User: How does this antibody Fv sit on ClpS, the Clp protease adapter from Nostocales?

Target: MSVETIEKRSTSRQLAPRYRVLLHNDDYNSMEYVVKVLMTTVTSITQPQAVSIMMEAHHNGLALVISCAQEHAEFYCETLTNHGLISTIEPDE

Starting design: VH: QVQLQQSGPELVRPGVSVKISCKGSGYTFTDRNMHWVKQSHAESLEWIGVIFLADLDTNYNQKFKDKATMTVDISSSTAYLELARLTSEDSAIYYCARQFRNGQGMDYWGQGTLVTVSS VL: DIVMTQTPKFLLVSAGDKVTITCKASQSIRKLLTWYQQKPGQSPKLLIYYASRRYTGVPDRFTGSGYGTDFTFTISTVQAEDLAVYFCQQEGRRPVTFGGGTKVEIK

A model of the two together, with the target as the first chain:
Amino acid sequence: MSVETIEKRSTSRQLAPRYRVLLHNDDYNSMEYVVKVLMTTVTSITQPQAVSIMMEAHHNGLALVISCAQEHAEFYCETLTNHGLISTIEPDE
Amino acid sequence: QVQLQQSGPELVRPGVSVKISCKGSGYTFTDRNMHWVKQSHAESLEWIGVIFLADLDTNYNQKFKDKATMTVDISSSTAYLELARLTSEDSAIYYCARQFRNGQGMDYWGQGTLVTVSS
Amino acid sequence: DIVMTQTPKFLLVSAGDKVTITCKASQSIRKLLTWYQQKPGQSPKLLIYYASRRYTGVPDRFTGSGYGTDFTFTISTVQAEDLAVYFCQQEGRRPVTFGGGTKVEIK
């Protein structure tokens, strides 16, 4: 999956706006630390999911962490950033 | 109202140290990383580093690691930048700047602290 | 370190003109590019983040675009109050680096 295929698509007007929380590759943090921060920040993801997200960011430069409501996405992005990871959010479908 | 209030201008002689303060208000101080940026002239911005308020870890631009020390006092919501062994090349405006919540960048900046090192 | 090359260094324009400023990164930063405005005597203000997103309260005449290494900032119809130095900044790789700035003056 390329970065270009992560773009938002939306077909519903009834759903609350959702946001994608993205993790960008960094050369600074260890893989173990990235997995730890992901799991402690987004408690709904499992260790295999966190490893997969970290590996995708490492290989492709960018990975989707989770899609969620704007308030939660802002909190996740802020928390990942506060722990030294590179995170952004963007509107989803 | 988010505000970053920096300490006043410093006129110092070469070889001494200076410590600049940056008091954050209008937000929970520990919720955002704090950056420090040097402006030597109108068209020259240089990143000094960031302090991560979640765990108080720091990351310095290698250029400044022997010049600058970043600290915080959480109880007073104040960040500090100490500049050591000043030379005329350290004369600049120094800004503290708060990490943007929704991405990369710095959404609030202090008013700047002018440091002048006389020869 | 990622070198951010910003052009032009200086623009003298009339009110109502379109201003275009470019930043080129020495290696890909995908969309991790930020634009700031610094008016005379003031601190920088965040205008655009993630290459193209306007910060809260930023007027529609300010736009950004780009991906990878080549980025563009545009003021569609320049106003007198837009007199400032504009900077790009990347934070995709530490150390954080800034472009050399573009001074925009209104004649």

Model: All structures and outcomes here are computed, not measured. Numbering is sequential along each chain, and residues without VH or VL belong to the target.

VH Arg32 and Arg101 form salt bridges with Glu78 on a target helix, while CDR-H2 covers Tyr28 and Asn82 to Gly84. CDR-H3 also reaches Ile86 to Ile89, and VL meets His24, Asp27 and Thr88.

User: Evaluate VH T30S with VH R32Y: better binder, worse, or equivalent?

Model: Worse, by prediction. In CDR-H1, VH Thr30 grazes Asn82 and VH Arg32 pairs with Glu78. The candidate cannot be placed reliably. Losing the positive charge may matter, but the mutations are not separated.

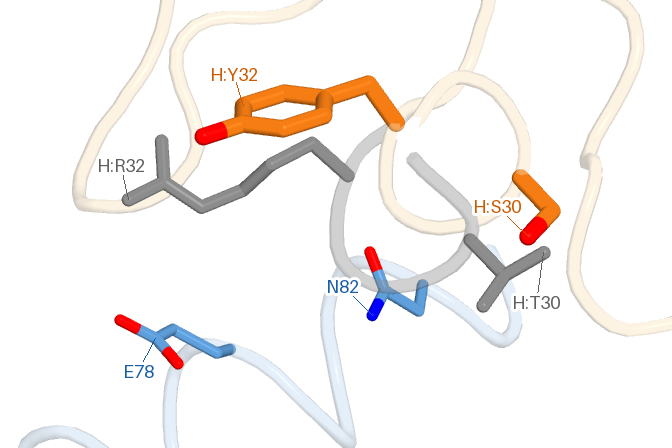
VH T30S and R32Y near Glu78 and Asn82, with old side chains gray, new ones orange and target residues blue. Only one of the repeated predictions is pictured each time, with dashes for its possible hydrogen bonds; some don't hold up in repeat predictions, and the text doesn't count them.

User: Will VH R32K let the binder engage more strongly?

Model: No, far less strongly, the prediction says, and its placement is uncertain. Lysine keeps the charge, so arginine's reach or its forked, hydrogen-bonding tip may be what suits Glu78.

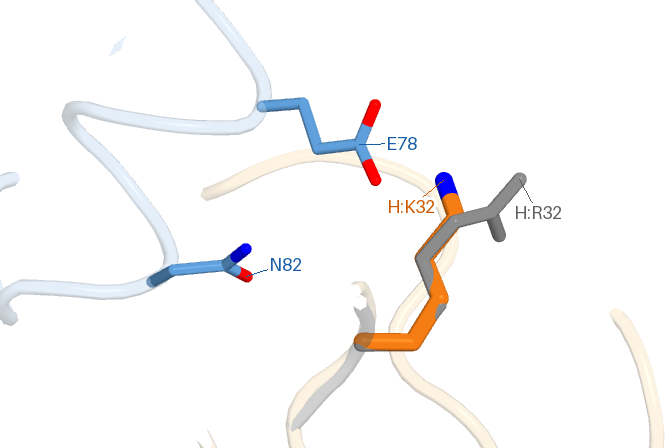
VH R32K overlaid on the earlier pose, near Glu78 and Asn82.

User: If VH R32A were made, would binding suffer?

Model: Yes, predicted binding suffers badly, again without a dependable pose. Alanine has neither the charge nor the length to bridge to Glu78.

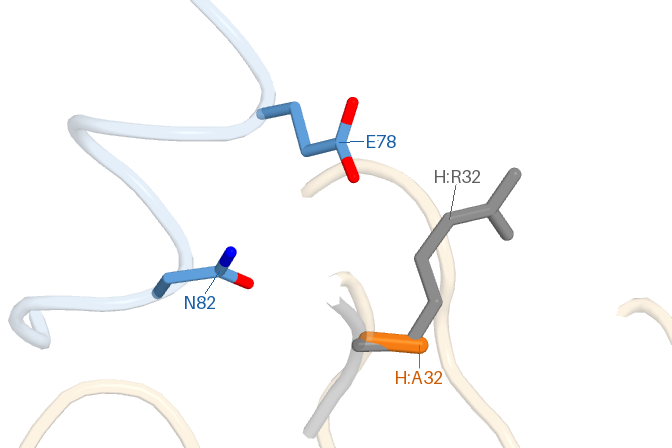
VH R32A overlaid on the earlier pose, near Glu78 and Asn82.

User: Were the binder to carry VH A54M and VH D55R, how would it fare?

Model: Likely better, and this becomes the running best. In CDR-H2, VH Met54 rests against Asn82 and His83, as alanine does. Aspartate only brushes Tyr33, whereas VH Arg55 lies against it and hydrogen-bonds to it. The longer side chains may together outweigh contacts that CDR-H3 loses with Glu74, Ile86 and Ile89.

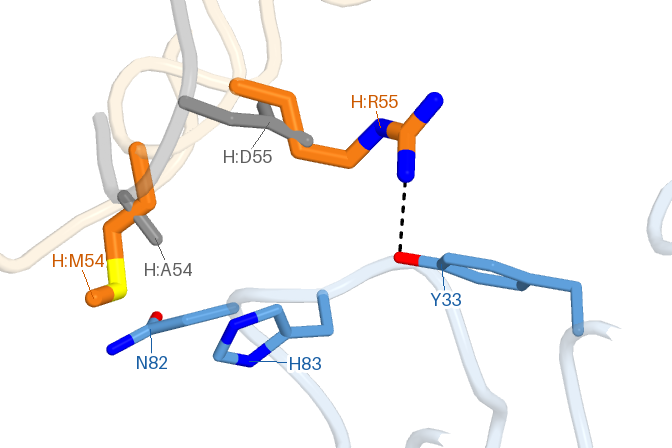
VH A54M and D55R with Tyr33, Asn82 and His83.

User: Evaluate VH R32K on this new background.

Model: A worse binder, as modelled. VH Arg32 now only skims Glu78 and Asn82, but lysine holds no lasting contact. VH Arg101 also loses its bridge to Glu78, although VH Asn102 gains contacts. Arginine may help by steadying neighbouring loops.

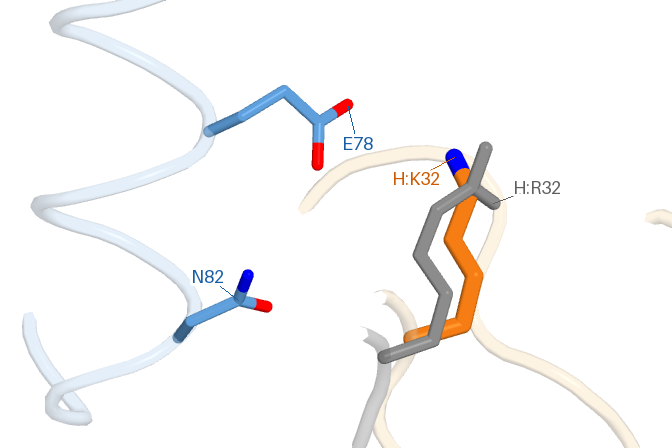
VH R32K beside Glu78 and Asn82.

User: Will VH R55I with VL L32H strengthen engagement?

Model: No, it is predicted to be far weaker, with no trustworthy placement. Isoleucine cannot repeat VH Arg55's hydrogen bond to Tyr33. In CDR-L1, polar histidine replaces a leucine nestled against His24 and Ile86. Either change could be responsible.

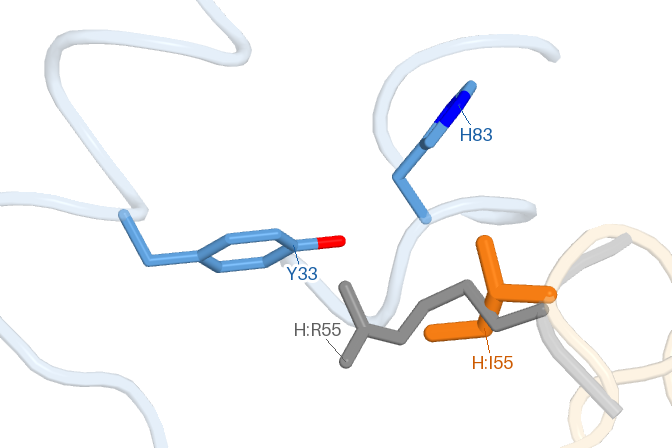
VH R55I overlaid on the earlier pose, near Tyr33 and His83.

User: Would binding suffer with VH G105A?

Model: No, it is expected to improve, so the mutation stays. Neither residue keeps a target contact from this CDR-H3 position. Elsewhere, VH Gly103 gains a backbone-to-backbone hydrogen bond with Ser87, VH Asn102 meets Thr88 and VH Phe52 meets Tyr28, though VH Arg101 loses its Glu78 bridge. Alanine, less flexible than glycine, may settle the loop against the target's strand.

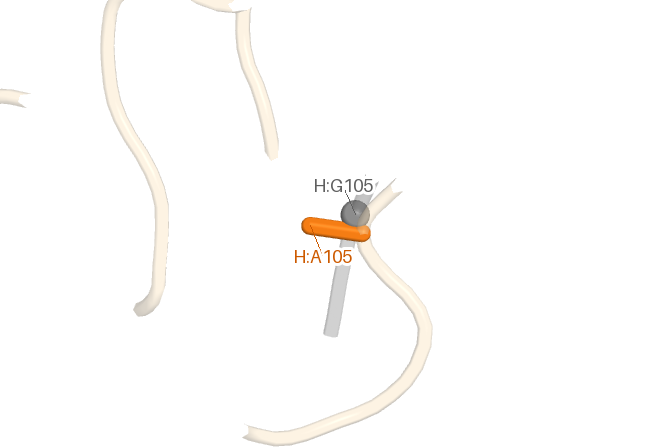
VH G105A, with no target residue close enough to draw.

User: How would VH D31T fare against the running best?

Model: Likely better, and it is carried forward. A backbone hydrogen bond from this CDR-H1 position to Asn82 fades to a light touch, and VL Arg53 leaves Glu90, so contacts do not explain the gain. Removing a negative charge, which lies near Glu78 in the starting design, may ease repulsion.

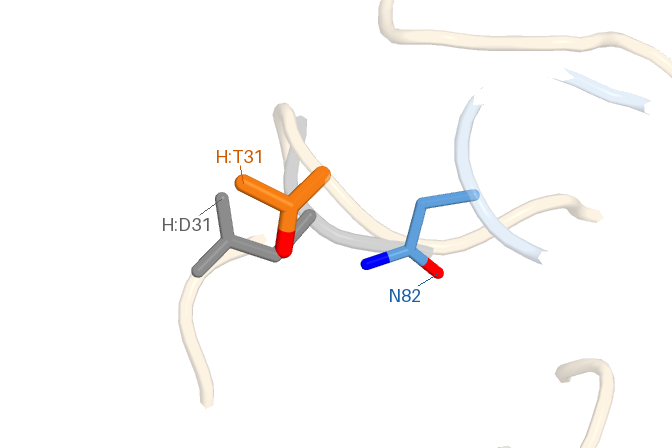
VH D31T beside Asn82.

User: Evaluate VH T58A with VL K31N.

Model: A far worse binder, by prediction. In CDR-H2, VH Ala58 retains threonine's backbone hydrogen bond to Tyr28. In CDR-L1, neutral VL Asn31 gives up lysine's salt bridge to Glu90, and contacts with Thr81 and Thr88 disappear elsewhere. The bridge is the likelier cause, though it is not tested alone.

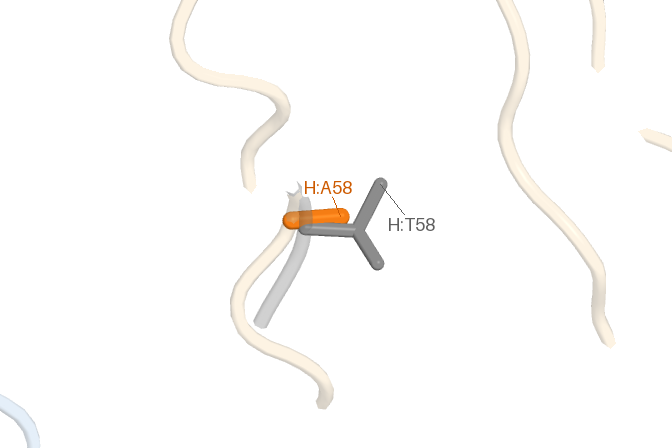
VH T58A, with no target residue near enough to show.

User: Will VL R30M with VL K31E make it engage more strongly?

Model: No, modelled binding is much weaker and the pose is unresolved. Methionine cannot supply VL Arg30's hydrogen bonds to His24 and the Gly61 backbone. Glutamate puts a negative charge where VL Lys31 pairs with Glu90, plausibly turning attraction into repulsion.

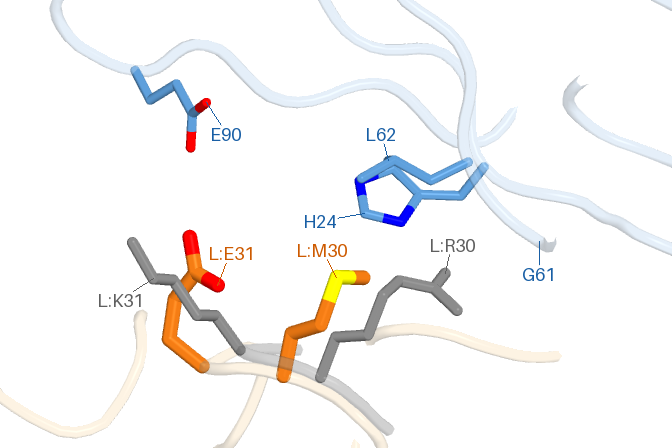
VL R30M and K31E with His24, Gly61, Leu62 and Glu90.

User: If VL R53K were made, would binding suffer?

Model: No, it should hold steady in the prediction, and the running best is unchanged. From CDR-L2, both residues hydrogen-bond to the Ile89 backbone, so either long, positive donor seems adequate.

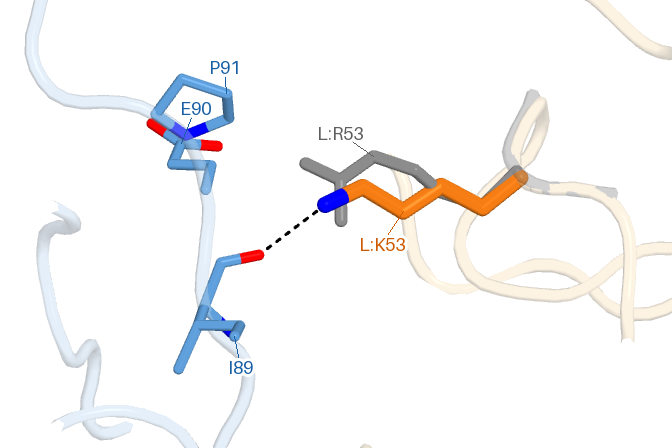
VL R53K beside Ile89, Glu90 and Pro91.

User: How would the binder fare with VH T58N?

Model: Likely on par with the running best, so threonine stays. The hydrogen bond to Tyr28 persists, as suits a bond made through the binder's backbone.

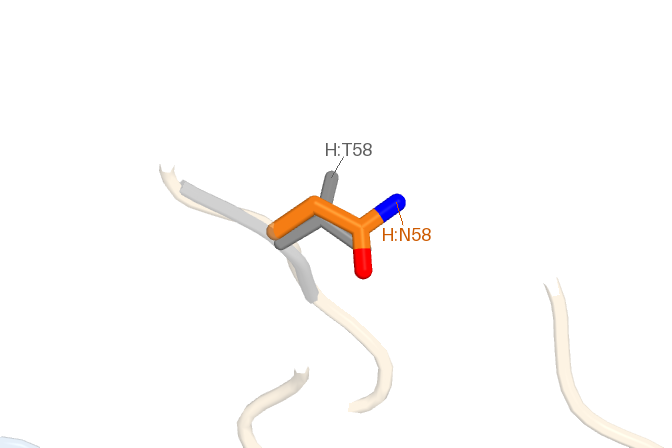
VH T58N, with no target residue within drawing range.

User: Evaluate VH T31D with VH D57T.

Model: Worse, as computed. VH Asp31 recovers its backbone bond to Asn82, but in CDR-H2 VH Thr57 drops aspartate's hydrogen bond to Tyr28. VH Arg101 also loses its bond to Thr81. Undoing the favorable VH D31T could account for the decline, although the other mutation may contribute.

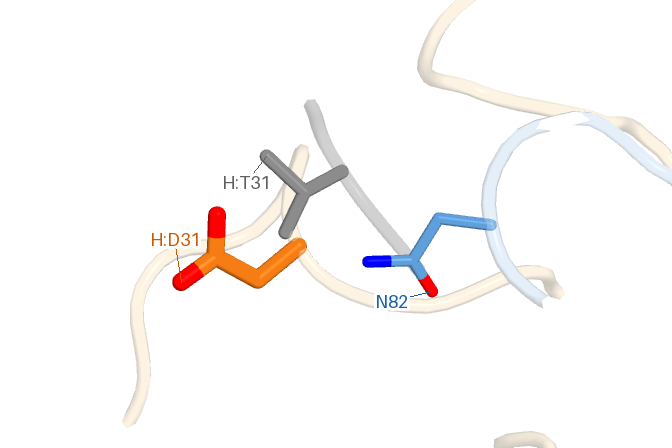
VH T31D next to Asn82.

User: Will VH D57S increase engagement?

Model: No, predicted strength is about the same, and it is not adopted. Serine merely grazes Tyr28, and VH Arg32 loses the Glu78 bridge it has in the running best. Neither that bridge nor aspartate's hydrogen bond appears indispensable here.

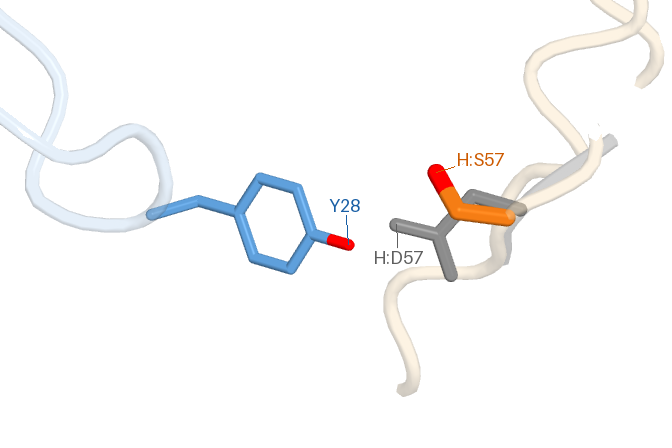
VH D57S beside Tyr28.

User: Would binding suffer with VH F52N and VL R53F?

Model: Yes, it is predicted to suffer. VH Phe52's ring lies against Tyr28 and Gly84, while the smaller asparagine only skims Asn82 to Gly84. VL Phe53 trades the Ile89 hydrogen bond for contact with Pro91. Bonds to the Thr81 and Gly84 backbones also vanish, perhaps because losing the CDR-H2 ring loosens that region.

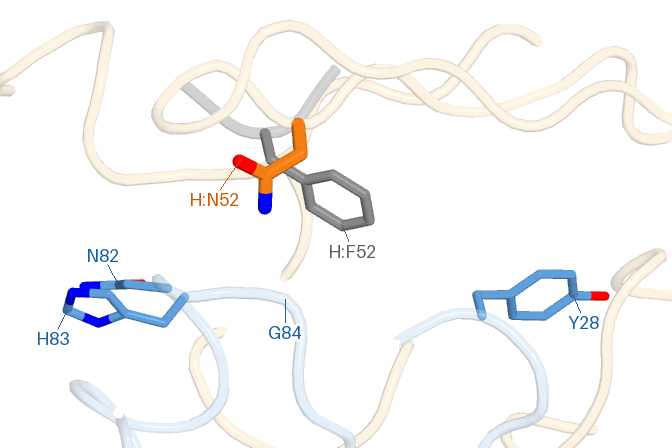
VH F52N with Tyr28, Asn82, His83 and Gly84.

User: Were it to carry VH M54A and VH R55D, how would it fare?

Model: Likely far worse. VH Ala54 still meets Asn82 and His83, but VH Asp55 scarcely reaches Tyr33 and lacks the hydrogen bond arginine now makes to Asn29. CDR-H1 gains contacts while others with Tyr28, Leu62 and Thr81 go. This reversal supports the methionine and arginine pair without separating them.

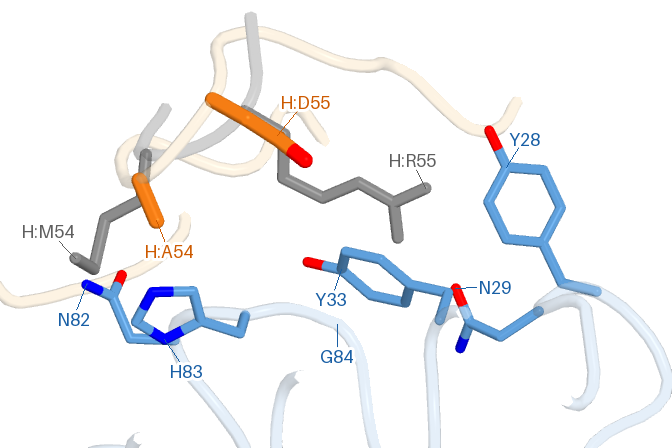
VH M54A and R55D among Tyr28, Asn29, Tyr33 and Asn82 to Gly84.

User: Evaluate VH R55Y with VH T58R.

Model: A much worse binder, in the prediction. VH Tyr55 lies against Tyr33 and His83 and bonds to the His83 backbone, but the Asn29 bond is gone. VH Arg58 keeps the backbone bond to Tyr28. Arginine's flexible, charged reach may be missed at VH 55, or its bulk unwelcome at VH 58.

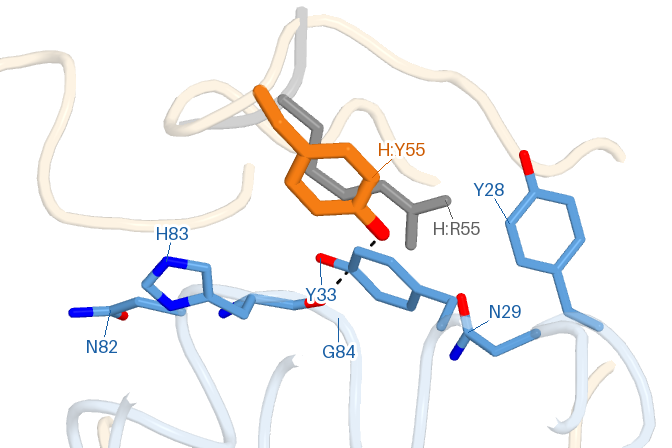
VH R55Y among Tyr28, Asn29, Tyr33 and Asn82 to Gly84.

User: Will VH Q104L with VL R30Y let it engage more strongly?

Model: Yes, more strongly by prediction, and both are kept. In CDR-H3, leucine preserves glutamine's contact with Ile86 and is a more natural partner for that nonpolar side chain. VL Tyr30 gives up arginine's bonds to His24 and Gly61, but rests on His24 and Leu62 and hydrogen-bonds to Glu90. VL Arg94 also gains a salt bridge with Asp26. Neither mutation can be credited alone.

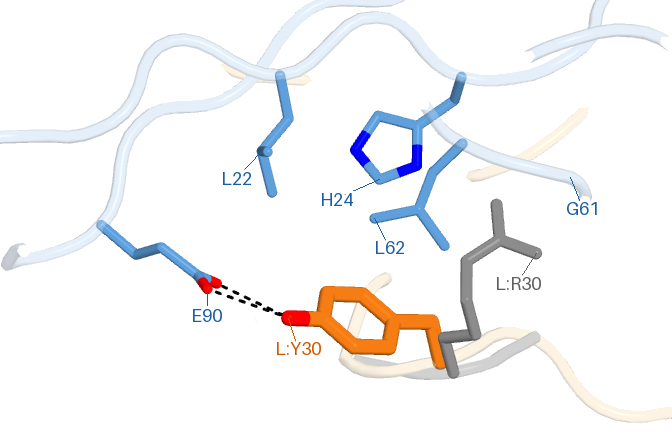
VL R30Y with Leu22, His24, Gly61, Leu62 and Glu90.

User: Which design is best overall?

Model: That last candidate, with a confidently modelled interface and far better predicted binding than the start. It carries VH D31T, A54M, D55R, Q104L and G105A, plus VL R30Y.

Final design: VH: QVQLQQSGPELVRPGVSVKISCKGSGYTFTTRNMHWVKQSHAESLEWIGVIFLMRLDTNYNQKFKDKATMTVDISSSTAYLELARLTSEDSAIYYCARQFRNGLAMDYWGQGTLVTVSS VL: DIVMTQTPKFLLVSAGDKVTITCKASQSIYKLLTWYQQKPGQSPKLLIYYASRRYTGVPDRFTGSGYGTDFTFTISTVQAEDLAVYFCQQEGRRPVTFGGGTKVEIK

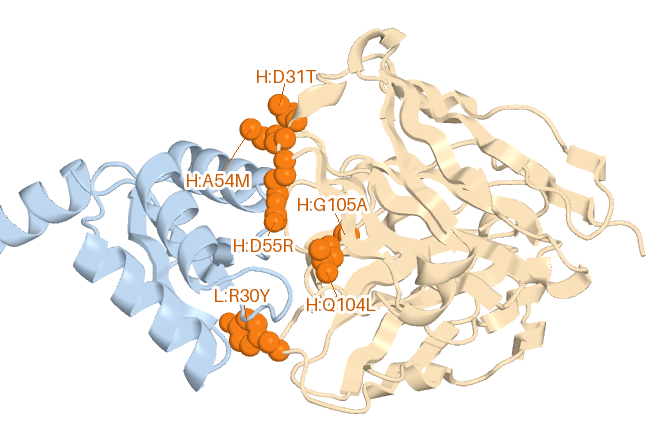
The final complex, target pale blue and binder pale orange, with side chains that differ from the start as orange spheres.

User: What does this target want from a binder?

Model: Near the Glu78 helix, the predictions favor arginine at VH 32 and neutral threonine at VH 31. Around Tyr28, Tyr33 and His83, they favor an aromatic ring at VH 52 and the long pair VH Met54 and Arg55. Along Ile86 to Glu90, they favor alanine at VH 105, nonpolar leucine at VH 104 and positive lysine at VL 31, with VL Tyr30 spanning His24, Leu62 and Glu90. Only the preferences at VH 31, 32 and 105 rest on single mutations.

VH 57 tolerates serine, VH 58 asparagine and VL 53 lysine. The predictions argue against replacing VH Arg32, even with lysine, and, from paired mutations, against replacing VH Arg55, shrinking VH Phe52 or removing the positive charge facing Glu90.